The target was an anti-sigma factor antagonist from Ectothiorhodospiraceae.

Target sequence: MPLTTSYSDEDGELIIRISGQFDFGLHRDFRDAYRNATGVRRFVVDLADTEYMDSSALGMLLLLREHAESHSSQVELRNVSGELERILRIANFHQLFPMRN

Starting antibody Fv, numbered sequentially along each chain: VH: QVQLVQSGAEVRKPGASVKVSCKASGDNFRLLIISWVRQAPGQGLEWMGSIDGLFDRAAYAQKFQGRVTITADESTSTAYMELSSLRSEDTAIYYCARHTVQRLYFDSWGKGTLVTVSS VL: DIQMTQSPSTLSASIGDRVTITCRASEGIDGVLAWYQQKPGKAPKLLIYKASTLESGAPSRFSGSGSGTDFTLTISSLQPDDFATYYCQQVLEFPYTFGGGTKLEIK

Computed backbone of the complex, before any changes:
């Protein structure tokens, strides 16, 4: 499945896992993953299995960040490595999102 | 300040193609996203598609899929929009507009390129 | 596609008037909405983003409001420079659709 979600009770985290292509084709599924969630302390976008991303994916991350800010929640990128990490740093997204393993 | 400089007015016959350029100056092209928006005489604005300099990948509105090609040349900081199989209804001003990978809203626009399709 | 419906299509007003222009989305857009001003022969210019945030350099007499599907642009005291056509745009999802425009004319 290209996008899955899980909730971690212990940390209050909603984990959005992206597998394969993180692009425009996921925008509805990505928005639906978070927009009605309640009680979330932190949204996590897990990129461990992400093979590719484009500018629409960057836009989706920005919209998630705006959603989280308006709900007193945080957003974190997790398991970012290789070419994706290089791209995110060129775009200065490391200044907008904590990037964790 | 980023400036978007578009190519000059074009006249074409029905069935032909046209290619419009949009040169971005004063900014890092890799961080820009260039959208193409058209406006027929007396009509509103219509988004056609976009391309980003970082990923070199285009997206298109379904209405234009198969007729429009949007490309970019990072070495010249220039985006191109090519529209094929032209019809009289394609007569319009074609704008390029930019936003960045960190900002979704179109905060700078070219002056527009008039494309006239007439027999 | 998310459709944006603006009203009125034409509005006549006098200098000093309070002017309100509306924009309705066919579904909720989470406030991901921009307003543009366009003068004859010129490109559009970003005026308001995120539904209510004034773009740097835009006059403070402009304000935006709304949520869900219903949005408004307000000019508190109309000035000569404000006679133009105004467009709303959703930037939530492709295609990034515009409203049909509201032409603001001097009475």

Every structure and outcome here was predicted by computer, and none was tested in the laboratory.

## Trial 1: light-chain 93

Light-chain Glu93Met replaced a CDR-L3 glutamate that hydrogen-bonded to and lay against target His27, and formed a salt bridge with target Arg28. The result was a large predicted gain, and this became the best design so far.

Methionine rested against both residues, probably covering their ring and aliphatic surfaces more profitably than a charged group could. Elsewhere, heavy-chain Arg57 gained a hydrogen bond to the target's Met53 backbone, heavy-chain Ala59 met target Phe24, and light-chain Phe94 reached target Ser56.

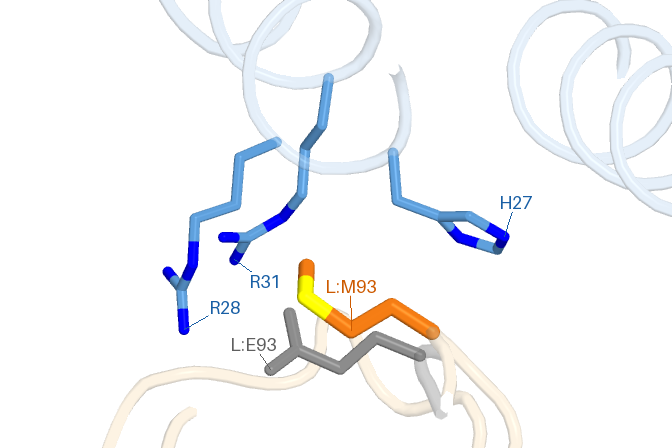
Light-chain Glu93Met beside target His27, Arg28 and Arg31, with the old side chain gray, the new one orange and target residues blue. Throughout, dashed lines are the polar contacts of just the one model drawn; the description keeps to bonds found in a majority of the models.

## Trial 2: heavy-chain 30 and 102, light-chain 93

Heavy-chain Arg30Ile removed a positive charge near target Arg86, while light-chain Met93Glu restored the original glutamate beside target His27 and Arg28. Heavy-chain Gln102Leu replaced a glutamine that hydrogen-bonded to the target's Ala91 backbone and touched Phe93 and Leu96. The trio scored far below the best design so far.

The antibody could not be placed reliably. Undoing the methionine probably contributed, and leucine cannot supply glutamine's side-chain hydrogen bond.

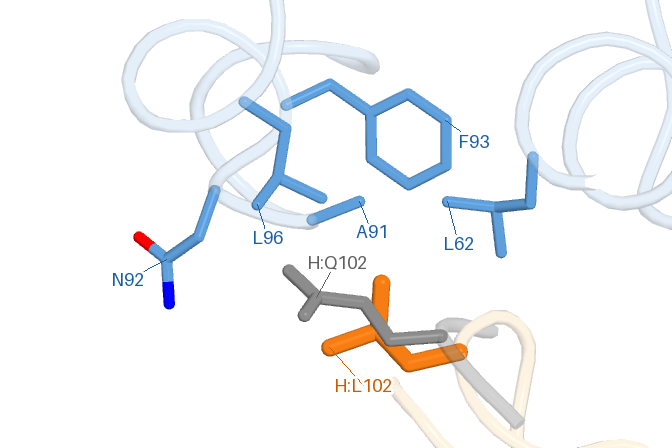
Heavy-chain Gln102Leu with target Leu62, Ala91, Asn92, Phe93 and Leu96.

## Trial 3: light-chain 94

Light-chain Phe94Leu shrank a CDR-L3 residue lying against target Phe24 and Ser56. A predicted loss followed.

Leucine kept only Phe24. The heavy chain also lost its links to target Met53 through Arg57, Phe24 through Ala59, and Gly59 through Leu104. In this design, the ring may have helped seat the surrounding interface.

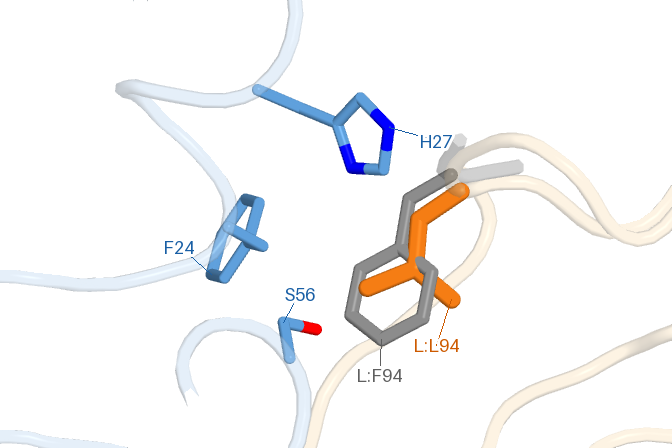
Light-chain Phe94Leu with target Phe24, His27 and Ser56.

## Trial 4: heavy-chain 54 and 104, light-chain 29

Heavy-chain Leu54Ile altered a contact with target Ile87 and Ile90, heavy-chain Leu104Phe enlarged a residue against target Gly59 and Leu63, and light-chain Ile29Ser replaced one that grazed target Arg31. Together they brought a large predicted loss.

Ile54 shifted to target Ile90 and Ala91, Phe104 kept the same partners, and Ser29 brushed target Arg35. Light-chain Phe94 lost target Ser56. These modest changes did not explain so steep a fall.

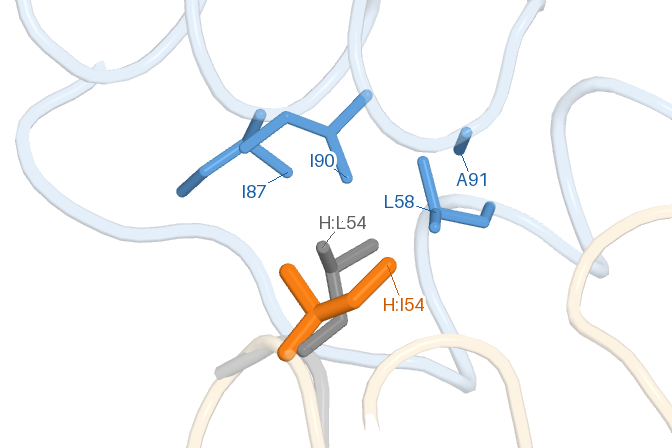
Heavy-chain Leu54Ile with target Leu58, Ile87, Ile90 and Ala91.

## Trial 5: heavy-chain 103

Heavy-chain Arg103Ser shortened a CDR-H3 residue that only skimmed target Leu62. It scored above the best design so far and was carried forward alongside light-chain Met93.

Serine made equally little contact. Plausibly, the benefit lay in removing a long, charged side chain from beside a hydrophobic surface.

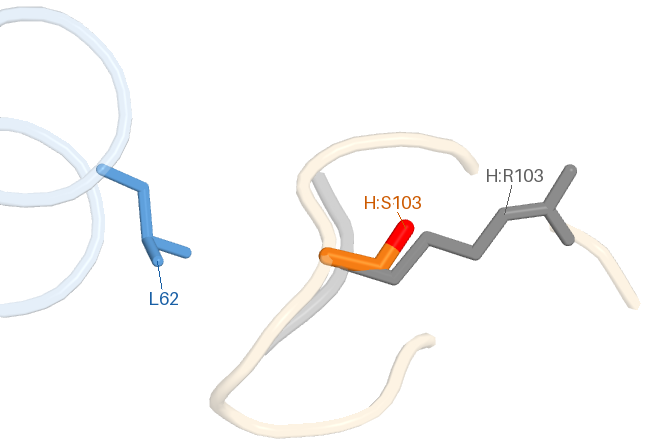
Heavy-chain Arg103Ser with target Leu62.

## Trial 6: heavy-chain 103, light-chain 28 and 94

Heavy-chain Ser103Asn, beside target Leu62, came with light-chain Gly28Pro and Phe94Met. Gly28 made a backbone hydrogen bond to target Arg31. Phe94 now touched target Phe24, His27 and Ser56, with a backbone hydrogen bond to His27. The combination was a predicted loss.

Both hydrogen bonds survived and Asn103 stayed peripheral, but Met94 missed Ser56. Heavy-chain Val101 and Leu104 lost target Ala91 and Gly59, respectively. Looser packing was a possible cause, though no single mutation could be blamed.

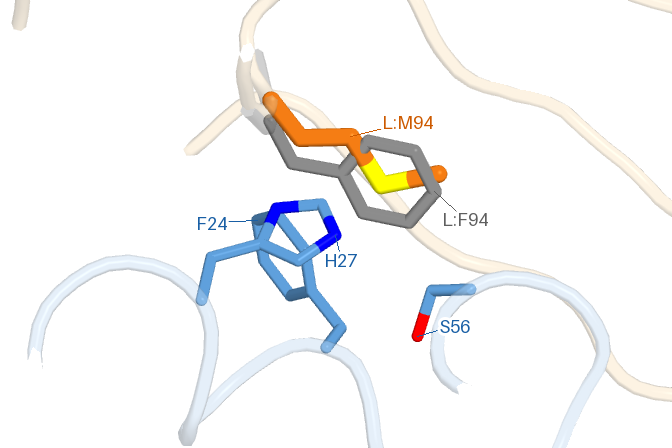
Light-chain Phe94Met with target Phe24, His27 and Ser56.

## Trial 7: heavy-chain 101 and 103, light-chain 29

Heavy-chain Val101Tyr replaced a valine nestled against target Leu58 and Ala91. Heavy-chain Ser103Phe and light-chain Ile29Trp changed residues with only marginal contact to target Leu62 and Arg31, respectively. This design fell far below the best so far.

No dependable binding arrangement emerged. Three added aromatic side chains may have crowded the interface or distorted the loops.

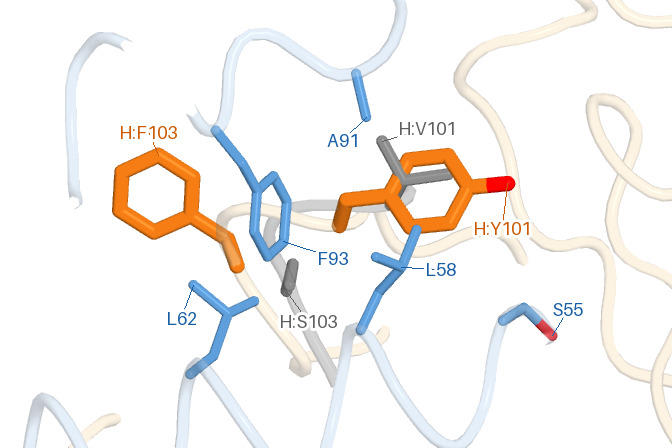
Heavy-chain Val101Tyr and Ser103Phe with target Ser55, Leu58, Leu62, Ala91 and Phe93.

## Trial 8: light-chain 94

Light-chain Phe94Leu was tried again, now with heavy-chain Ser103 present and the phenylalanine touching target Phe24, His27 and Ser56. It scored about level with the best design so far and was not kept.

Leucine again held only Phe24, and the backbone hydrogen bond to His27 disappeared. The contacts did not explain the difference from trial 3, but the ring's value seemed to depend on the rest of the design.

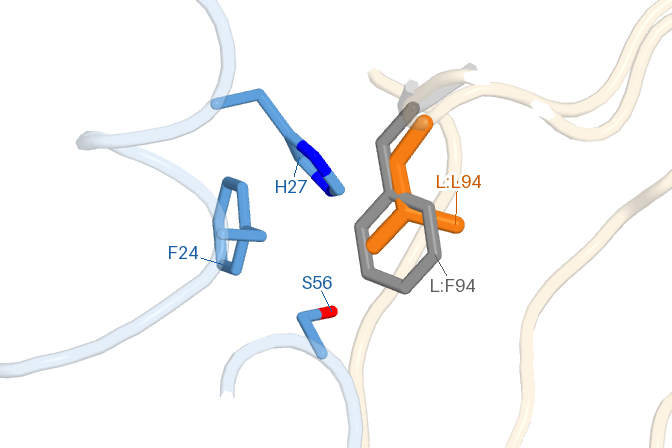
Light-chain Phe94Leu with target Phe24, His27 and Ser56.

## Trial 9: light-chain 28

Light-chain Gly28Asp added a negative side chain where the CDR-L1 backbone hydrogen-bonded to target Arg31. The prediction was essentially unchanged, so glycine stayed.

Aspartate kept that bond and added a salt bridge to target Arg35. Such pairs can earn little, perhaps because water already satisfies both charges.

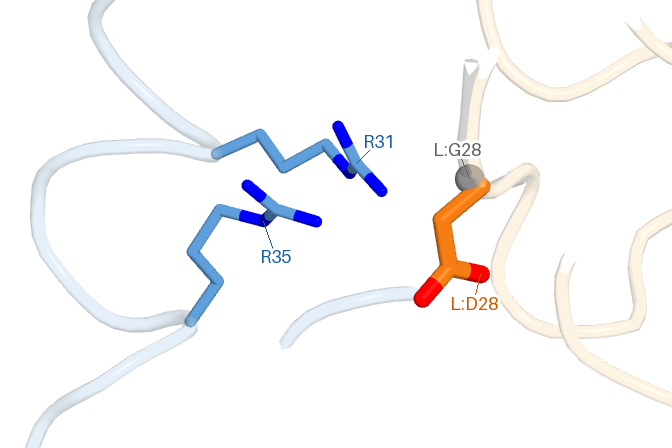
Light-chain Gly28Asp with target Arg31 and Arg35.

## Trial 10: light-chain 27

Light-chain Glu27Gln neutralized a glutamate that formed a salt bridge with target Arg28. It scored below the best design so far.

Glutamine only brushed target Arg28 and Arg31. Because the two side chains are similar in shape, the missing charge was the likely cause.

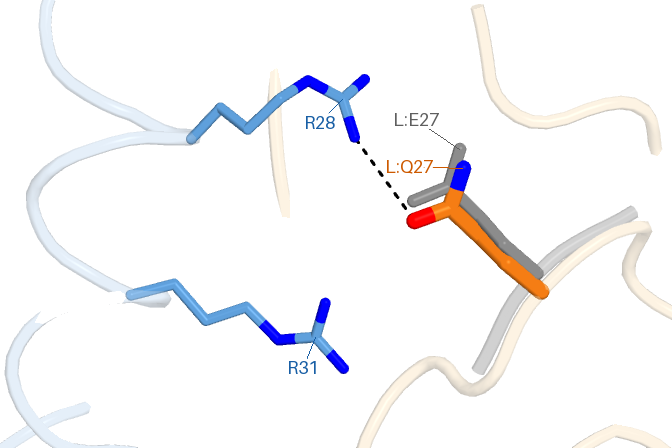
Light-chain Glu27Gln with target Arg28 and Arg31.

## Trial 11: heavy-chain 30

Heavy-chain Arg30Ile, this time alone, replaced a CDR-H1 arginine that lay against target Ile90 and near the like charge of Arg86. There was no clear predicted gain or loss, and arginine remained.

Isoleucine made no lasting target contact, so relief from repulsion may have offset lost packing. This also suggested that the other mutations drove trial 2's loss.

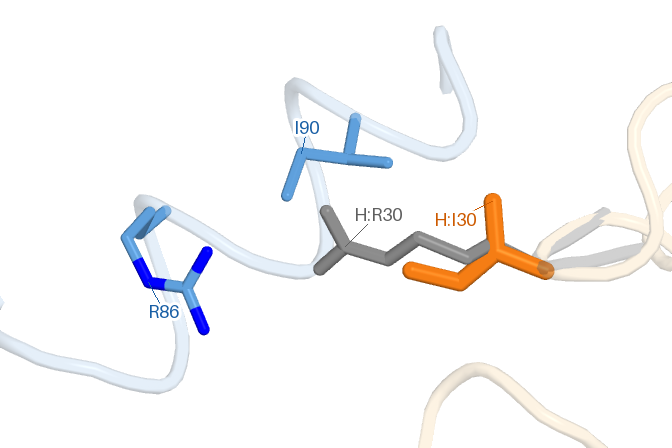
Heavy-chain Arg30Ile with target Arg86 and Ile90.

## Trial 12: heavy-chain 33

Heavy-chain Ile33Leu swapped isomers at a CDR-H1 position against target Ser55. The swap produced a predicted loss.

Leucine still touched Ser55, so the contacts offered no explanation. Isoleucine branches closer to the backbone, a shape that may have fitted the antibody better.

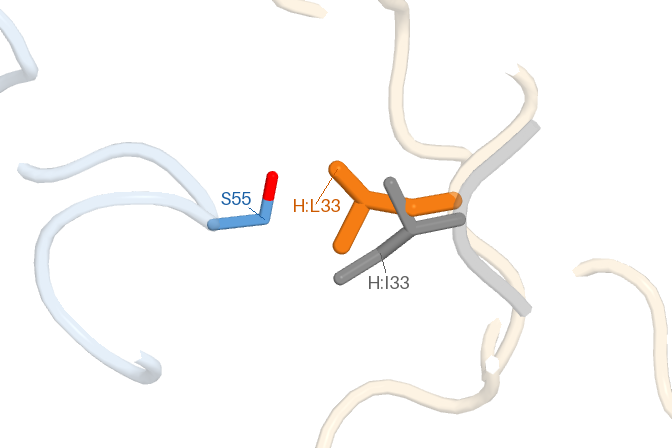
Heavy-chain Ile33Leu with target Ser55.

## Trial 13: light-chain 28, 32 and 93

Light-chain Gly28Tyr, Val32Lys and Met93Asp were combined. Their original residues had met the target through a backbone hydrogen bond to Arg31, packing against Leu63, and packing against His27 and Arg28, respectively. The predicted loss was large.

The antibody's position became uncertain. Turning two nonpolar contacts into charged ones was a plausible cause, although the tyrosine could also have contributed.

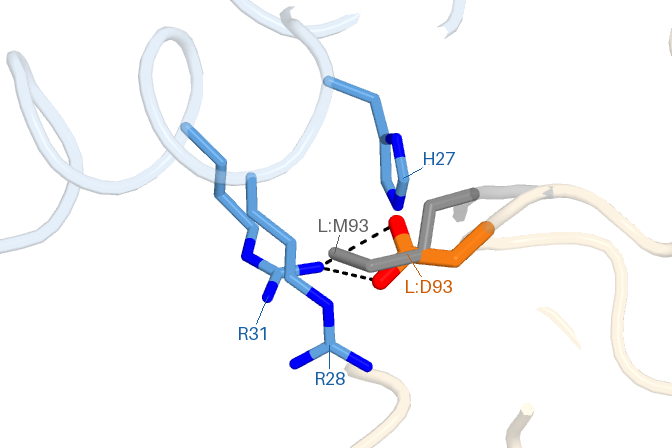
Light-chain Met93Asp with target His27, Arg28 and Arg31.

## Trial 14: heavy-chain 30 and 103, light-chain 30

Heavy-chain Arg30Lys, near target Arg86 and Ile90, joined heavy-chain Ser103Ile, beside target Leu62. Light-chain Asp30Asn neutralized a salt-bridge partner of target Arg31. The set scored far below the best design so far.

Lys30 and Ile103 held no stable contacts, and Asn30 only grazed Arg31. Heavy-chain Ala59, Val101 and Gln102 lost target Phe24, Ala91 and Leu96, respectively. The broken salt bridge was one suspect, but it was not tested alone.

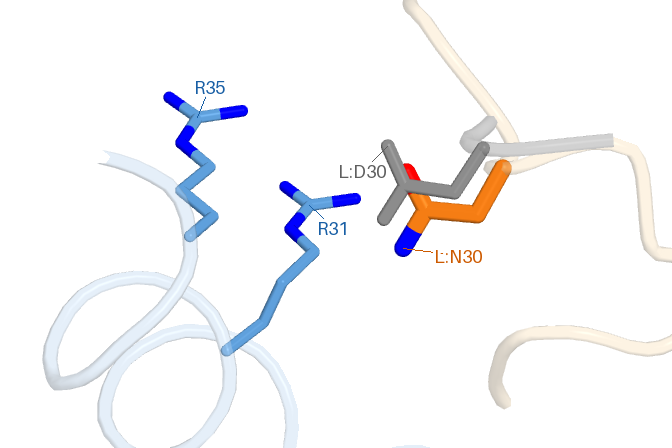
Light-chain Asp30Asn with target Arg31 and Arg35.

## Trial 15: heavy-chain 33 and 54, light-chain 91

Heavy-chain Ile33Val trimmed the residue against target Ser55, and heavy-chain Leu54Ile reshaped the one against target Ile87 and Ile90. Light-chain Val91Ala changed a residue with no consistent target contact. This was a predicted gain, and all three were kept.

Val33, branched like isoleucine, only skimmed Ser55, and Ala91 stayed off the target. Ile54 held both target isoleucines and added target Ala91. Closer hydrophobic fit may have helped, but Leu54Ile also featured in trial 4's loss and could not be credited alone.

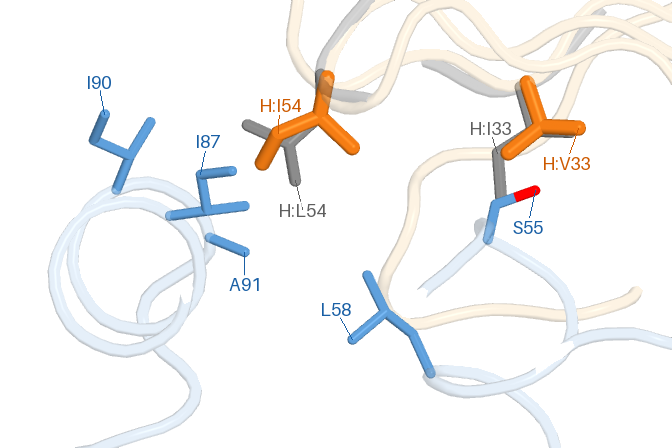
Heavy-chain Leu54Ile and Ile33Val with target Ser55, Leu58, Ile87, Ile90 and Ala91.

## The resulting design

The best design overall scored far above the start and had a confidently predicted interface. It carried heavy-chain Ile33Val, Leu54Ile and Arg103Ser, with light-chain Val91Ala and Glu93Met.

Final sequence: VH: QVQLVQSGAEVRKPGASVKVSCKASGDNFRLLVISWVRQAPGQGLEWMGSIDGIFDRAAYAQKFQGRVTITADESTSTAYMELSSLRSEDTAIYYCARHTVQSLYFDSWGKGTLVTVSS VL: DIQMTQSPSTLSASIGDRVTITCRASEGIDGVLAWYQQKPGKAPKLLIYKASTLESGAPSRFSGSGSGTDFTLTISSLQPDDFATYYCQQALMFPYTFGGGTKLEIK

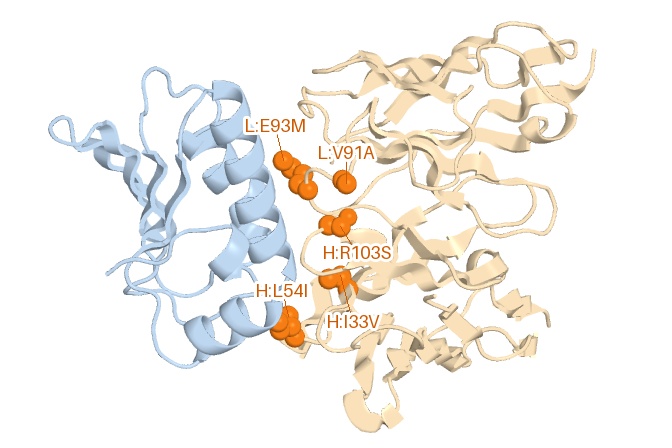
The final complex, with the target pale blue, the antibody pale orange and side chains differing from the start as orange spheres.

## What the predictions favored

The modelled heavy chain covered target Leu58, Leu63, Ile87, Ile90 and Ala91 with hydrophobic Leu31, Ile54, Phe55, Val101 and Leu104. Its Asp52 hydrogen-bonded to target Ser55, and its Gln102 to the target's Ala91 backbone. Most of these residues were never varied alone. The predictions favored small serine over arginine at heavy-chain 103, and isoleucine or valine at heavy-chain 33.

On the light chain, they favored methionine at 93 against target His27 and Arg28, and a negative charge at 27 facing target Arg28. Less firmly, they supported aspartate at 30 facing target Arg31, and phenylalanine at 94 against target Phe24.

They argued against leucine at heavy-chain 33, neutralizing the acidic partners of the target's arginines, adding several bulky rings at once, and putting charges at light-chain 32 and 93 together.